Minibinder variants against an NAD-dependent epimerase/dehydratase family protein

The surface covered by the binder was a largely hydrophobic patch of helices and strands, with polar and charged residues at its rim. It belonged to an NAD-dependent epimerase/dehydratase family protein from Bacilli. All structures and binding effects described here were predicted by computation, and none was measured.

Target sequence: MKNILITGTNSYSRNSLSSWLTRYPDDYSIDTISLRDNAWKAKDFSYYDVVFHVAGIAHVSSDPNMEEEYYRVNRDLTIETAEKAKRDGAEQFIFMTVL

Starting minibinder, 94 residues: SFREFLEELRALLEELLGEAEPGSEEARSLRKALEILDELGRREPTAETVFLIKAAIMIELAAGGVPFEAQRRFAEFLEERFDKVVAEALFSEQ

Modelled complex:
Amino acid sequence: MKNILITGTNSYSRNSLSSWLTRYPDDYSIDTISLRDNAWKAKDFSYYDVVFHVAGIAHVSSDPNMEEEYYRVNRDLTIETAEKAKRDGAEQFIFMTVL
Amino acid sequence: SFREFLEELRALLEELLGEAEPGSEEARSLRKALEILDELGRREPTAETVFLIKAAIMIELAAGGVPFEAQRRFAEFLEERFDKVVAEALFSEQ
């Protein structure tokens, strides 16, 4: 049994991956956590063998300011999550983007 | 093409398996990765399917105690081909 935490800003990809992995309940214990509020900062990541962070490039409006802010927020969250996984002592952190 | 992607990925996983100690946790994890590839490879060649292949296998190799160097070889193979395969899948859905 391996303990997996799935994080990230792309909820569709997080849910799709979680749904697939739960087909193997003898192999994986799957948790997901939203990054939309600050609750994830209080969670202890040291329990997990793998923290898997998935970020997506969302289709934003043609407003360049909204697009830039979206990418900036995603980048900052990826860095913060990776740093927390390292501080907490998670075994591995994997970052993956989707288009 | 999607079939070429699957064949190349299978060849890489089999190469890694041949380098692993028989009966090890690494070998067991690589065999599981091959099962995942076979099952997902039967799905429609969509961007979601390609994402699932990449994500589920990366997680299995990491969780199964496969050495980081082998994990990196798999990840580097995917980076070289990932955007191309996704683009082909997106255009094929039209």

The binder's third helix laid F51, L52, A55 and I59 on a patch that included target L17, F52 and M96. Its second helix ran past target W20, R23, Y24 and D27. Each variant applied script-chosen swaps to the working design, the best binder up to that point.

Variant 1. The swaps were V to S at position 86, L to P at position 90 and F to I at position 91. Their predicted affinity exceeded that of the starting binder, and this became the working design. These residues, in and just before the binder's strand, had no steady target contact before or after. Binder F51 gained packing against target F52, and binder M58 against target I94, so the benefit may have been indirect.

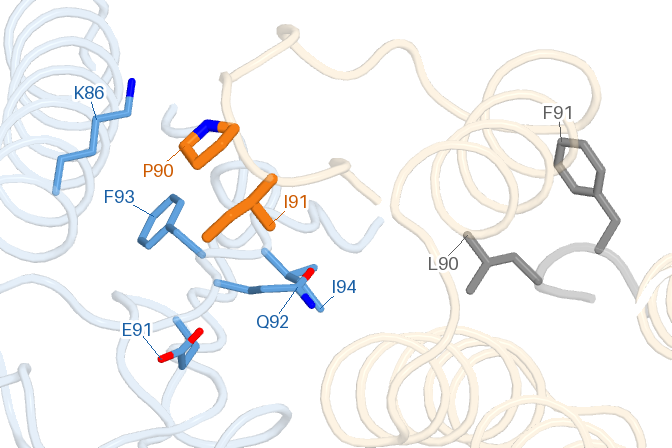
F to I at position 91 and L to P at position 90 near target K86 and E91 to I94, with the old binder overlaid on the new pose, old side chains gray, new ones orange and target residues blue. In every panel, a dashed line is a polar contact in that particular model; the discussion ignores those that don't recur across predictions.

Variant 2. Under L to A at position 40, D to P at position 83, E to A at position 88 and I to Q at position 91, the modelled interface became weaker, and the swaps were dropped. The smaller alanine in the second helix still met target W20, and the other three positions stayed without steady contact. The binder shifted and its F51 left target F52, a possible cost in hydrophobic packing.

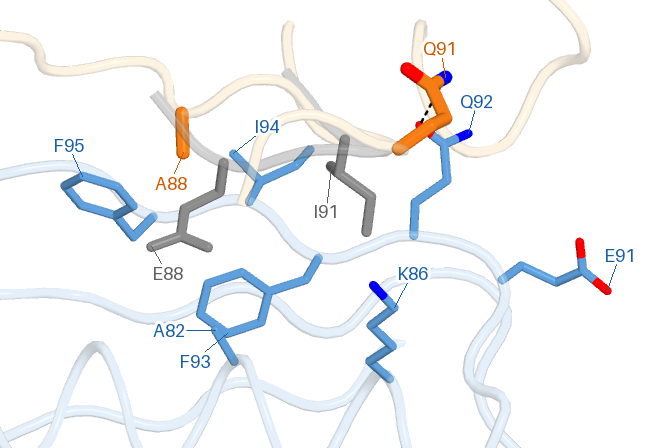
I to Q at position 91 and E to A at position 88, with target K86 and E91 to F95.

Variant 3. Swapping A to M at position 63, D to Y at position 83, P to Q at position 90 and I to Y at position 91 left a much weaker predicted binder, which was set aside. Methionine in the third helix kept alanine's contacts with target K2 and also reached target I4 and Y28. Binder Y83 met target L99. These added contacts did not explain the decline.

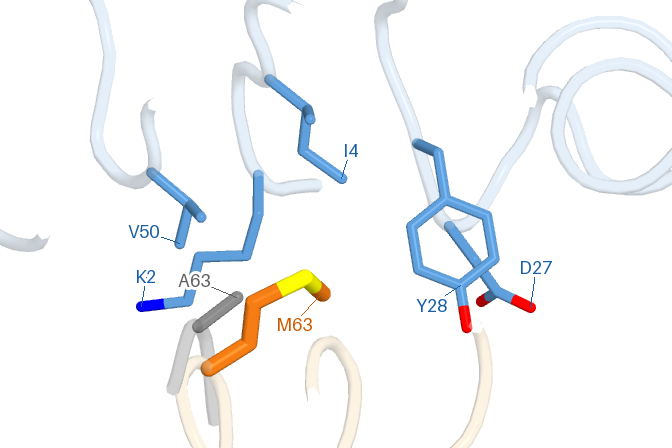
A to M at position 63, with target K2, I4, D27, Y28 and V50.

Variant 4. With I to K at position 91, E to L at position 93 and Q to R at position 94, computed binding was impaired, and the working design stood. In the binder's tail, residue 93 moved from target F95 to V98, while the arginine only grazed target H59. The lysine found no steady partner. Binder F51 again lost target F52, which may have contributed.

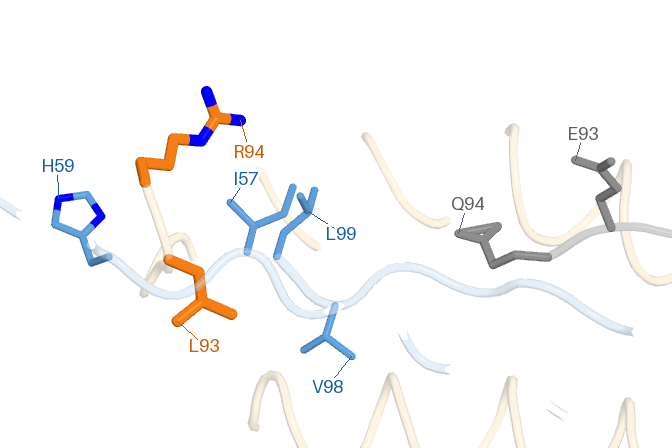
Q to R at position 94 and E to L at position 93 near target I57, H59, V98 and L99, with the old binder overlaid on the new pose.

Variant 5. L to M at position 40, Q to D at position 71 and E to V at position 93 were predicted to render the binder far less potent at binding, and were discarded. Methionine still lay against target W20, but residue 71 lost its light touch on target Q92 and residue 93 left target F95. As the binder shifted, its A62 lost a backbone hydrogen bond to target Q92 and its F51 left target F52. Several losses plausibly added up.

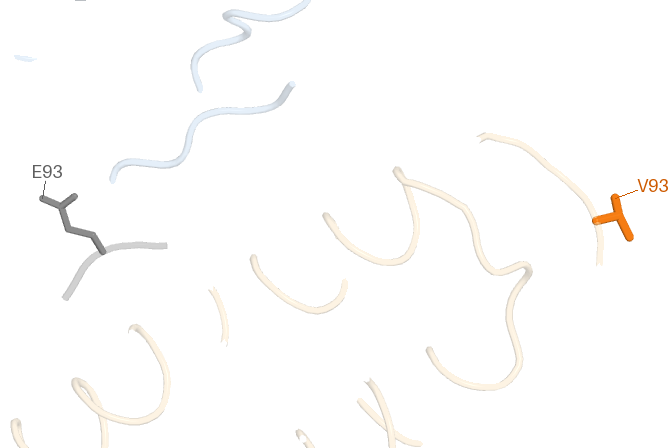
E to V at position 93, with the old binder overlaid on the new pose and no target residue near enough to draw.

Variant 6. The swaps were E to Y at position 39, A to Y at position 62 and A to Q at position 89. Their expected affinity trailed far behind that of the working design, which stayed in place. Binder E39 had formed a salt bridge with target R23 and a hydrogen bond with target Y24. The uncharged tyrosine kept only the packing on target W20. Binder Y62 added contact with target I94, apparently without making up for the lost polar pairings.

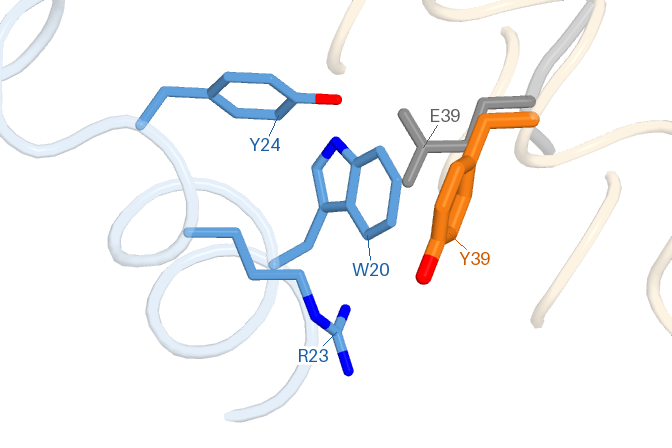
E to Y at position 39, with target W20, R23 and Y24.

Variant 7. Under R to D at position 43, F to M at position 51, K to S at position 54 and D to S at position 83, the predicted interface became much weaker, and nothing was kept. Unlike the aromatic ring, methionine did not pack against target L17, F52, V54 or M96. Binder residue 43 left target W20, and the short S54 only brushed target M96. The shifted binder gained backbone hydrogen bonds to target F95 and T97, but the lost packing probably outweighed them.

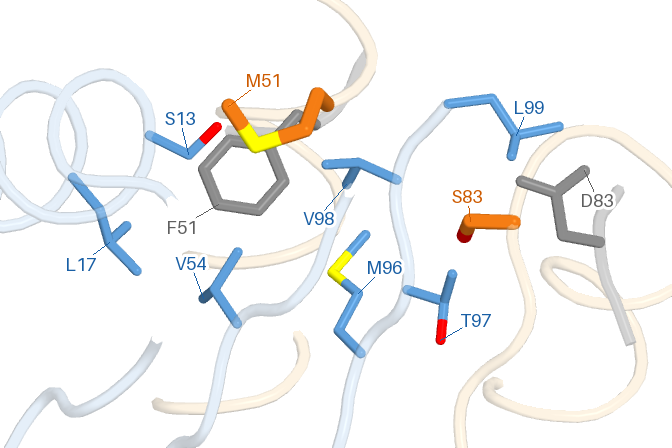
F to M at position 51 and D to S at position 83, with target S13, L17, V54 and M96 to L99.

Variant 8. Swapping M to D at position 58, D to P at position 83, E to I at position 88 and I to F at position 91 left a weaker binder in the model, and it was not retained. In a shifted pose, binder I88 paired its backbone with target F95, and binder F91 lay against target K86, Q92 and F93. However, residue 58 largely withdrew from target I94, and a carboxylate beside that nonpolar surface may have been costly.

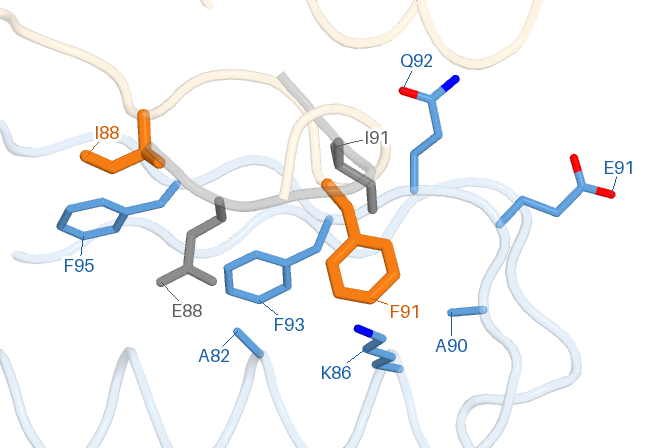
I to F at position 91 and E to I at position 88, with target K86, Q92, F93 and F95.

Variant 9. With E to P at position 44, I to K at position 91 and Q to R at position 94, predicted binding was impaired, so the swaps were dropped. Binder loop position 44 had no steady contact either way. The lysine merely skimmed target K86, E91 and Q92, and the arginine lost glutamine's faint contact with target F95 and M96. Such small changes offered no clear explanation.

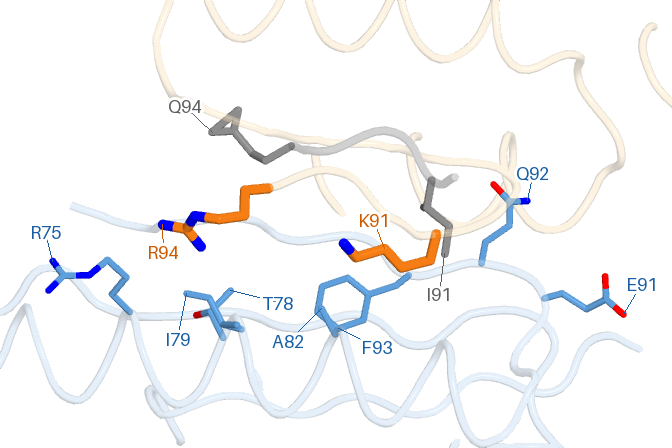
I to K at position 91 and Q to R at position 94, with target R75, T78, I79, A82 and E91 to F93.

Variant 10. F to T at position 51, E to V at position 88 and A to Y at position 89 were expected to make the binder less potent at binding, and were not adopted. The small, polar threonine kept target M96 but lost the rest of phenylalanine's pocket. The binder moved, its Y89 paired backbones with target F93, and its E48 lost a hydrogen bond to target Y12. As in variant 7, backbone pairing seemed unable to offset an underfilled pocket.

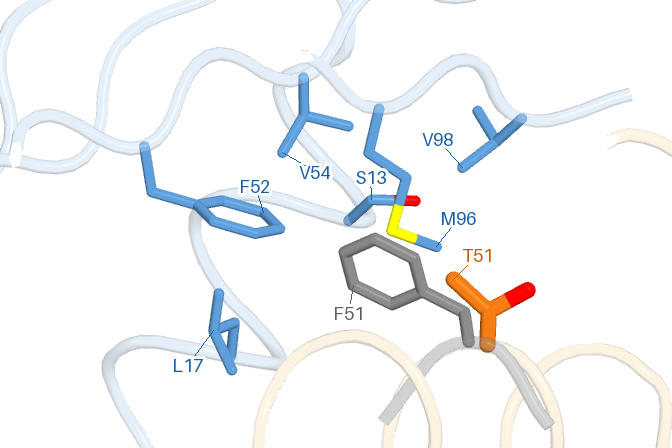
F to T at position 51, with target S13, L17, F52, V54, M96 and V98.

Variant 11. The swaps were A to S at position 56, M to H at position 58, V to D at position 85 and E to L at position 93. Their computed affinity exceeded that of the working design, and all were carried forward. Serine turned a glancing contact with target W20 into a hydrogen bond, histidine preserved packing on target I94, and aspartate brushed target T97 and L99. The pose changed, and binder A87 paired backbones with target T97. Binder residue 93 moved from target F95 to nestle among target A85, K86 and A90 to F93. The same leucine had landed elsewhere in variant 4, so any benefit from it probably depended on context.

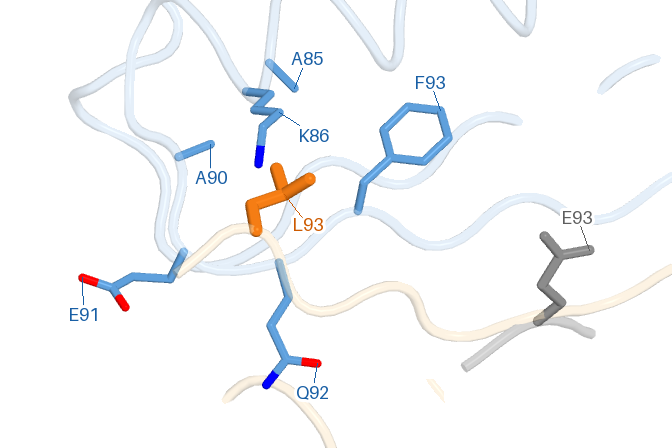
E to L at position 93 near target A85, K86 and A90 to F93, with the old binder overlaid on the new pose.

Variant 12. Under I to V at position 36, R to V at position 43, A to M at position 63 and I to V at position 91, the modelled interface became far weaker, and the working design stood. The shorter residues at binder positions 36 and 43 lost their contacts around target W20, while binder V91 kept the backbone pairing with target F93. Methionine again reached target I4 and Y28. Its presence in another steep decline suggested crowding, although it was never tested alone.

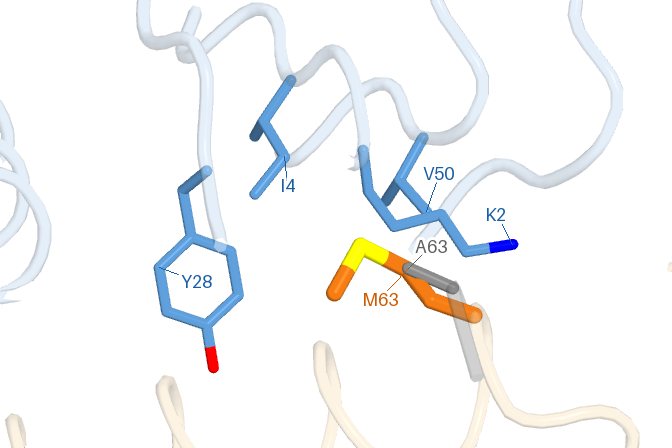
A to M at position 63, with target K2, I4, Y28 and V50.

Variant 13. Swapping K to N at position 32, E to Q at position 48, A to Y at position 62 and E to V at position 88 left a much weaker predicted binder, which was discarded. The neutral asparagine gave up the salt bridge to target D27, and glutamine lost the hydrogen bond to target Y12. Tyrosine reached target I94 while binder H58 lost it, perhaps displaced by the bulky ring. The bond from binder S56 to target W20 also disappeared.

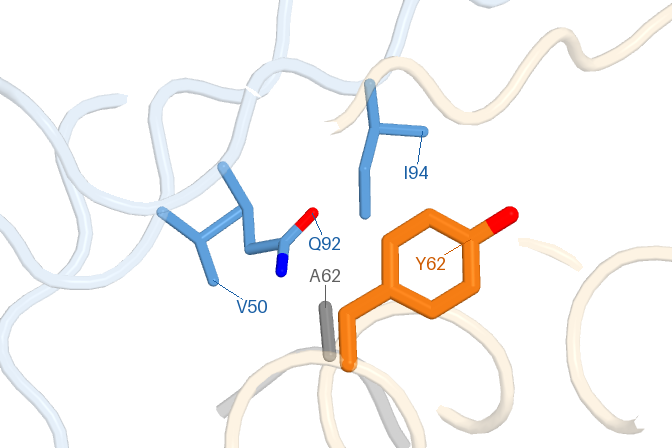
A to Y at position 62, with target V50, Q92 and I94.

Variant 14. With R to E at position 43, H to A at position 58, Q to G at position 71 and I to Q at position 91, computed binding was impaired, and none was kept. Glutamate removed a like-charge approach to target R23, but formed no salt bridge and lost target W20. Alanine scarcely reached target I94, glycine lost a hydrogen bond to target Q92, and glutamine lost the backbone pairing with target F93. Any of these could have contributed.

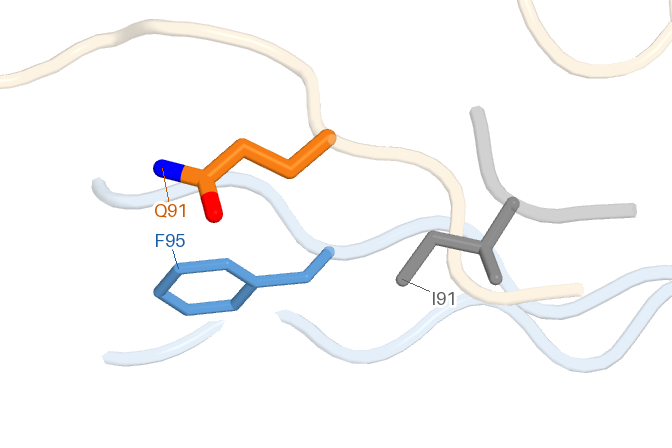
I to Q at position 91 near target F95, with the old binder overlaid on the new pose.

Variant 15. E to D at position 8, A to I at position 87 and E to S at position 88 were predicted to render the binder more potent at binding, and joined the working design. Isoleucine kept alanine's backbone hydrogen bonds to target T97 and added packing on target F95. Its branched, nonpolar side chain suits a strand, making it a plausible but unproven contributor. Serine still met target M96, and position 8 stayed out of contact.

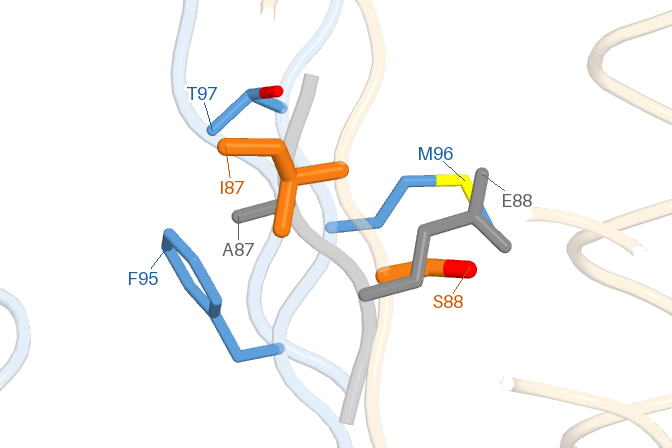
A to I at position 87 and E to S at position 88, with target F95, M96 and T97.

Variant 16. The swaps were L to Q at position 40, K to Y at position 84 and L to H at position 93. Their predicted affinity trailed that of the working design by a wide margin, and they were dropped. The more polar histidine only grazed target A90 and E91, giving up leucine's broad packing, a likely part of the cost. Glutamine still met target W20, but binder E39 and S56 lost their contacts with it. Tyrosine found no steady partner.

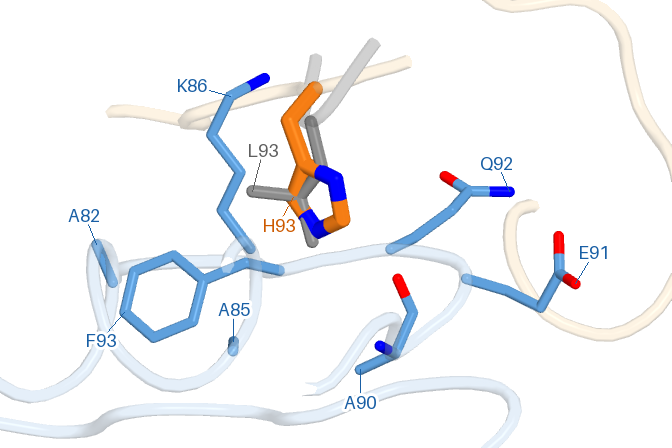
L to H at position 93, with target A82, A85, K86 and A90 to F93.

The best design overall was variant 15, which also carried the swaps of variants 1 and 11. Its predicted binding was far better than that of the starting binder, and its interface was modelled with confidence.

Final sequence: SFREFLEDLRALLEELLGEAEPGSEEARSLRKALEILDELGRREPTAETVFLIKASIHIELAAGGVPFEAQRRFAEFLEERFDKDSISAPISLQ

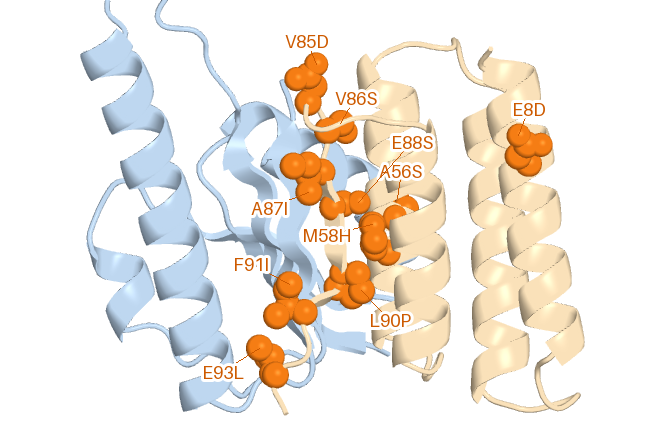
The whole final complex, with the target pale blue, the binder pale orange and side chains that differ from the start as orange spheres.

Because swaps always came in groups, the preferences of single positions remained inferences. The predictions favored a hydrophobic face on the binder's third helix, with aromatic F51 filling the pocket around target L17, V54 and M96, supported by binder L52, A55 and I59. Nearby, they favored a small hydrogen-bonding residue at binder position 56, a side chain at 58 able to pack on target I94, and alanines at 62 and 63. At the rim, binder K32 and E39 paired with opposite charges on target D27 and R23, binder E48 bonded to target Y12 and S16, and binder L40 and R43 covered target W20.

The predictions also favored a binder strand paired along target F93 to T97, with isoleucines at binder positions 87 and 91 and a leucine just beyond at 93. They disfavored variants that removed the ring at 51, put bulk at 62 or 63, placed aspartate or alanine at 58, or put histidine at 93. The same held for variants that replaced binder L40 or R43, neutralized the rim charges, or gained strand contacts at the expense of the helix's packing.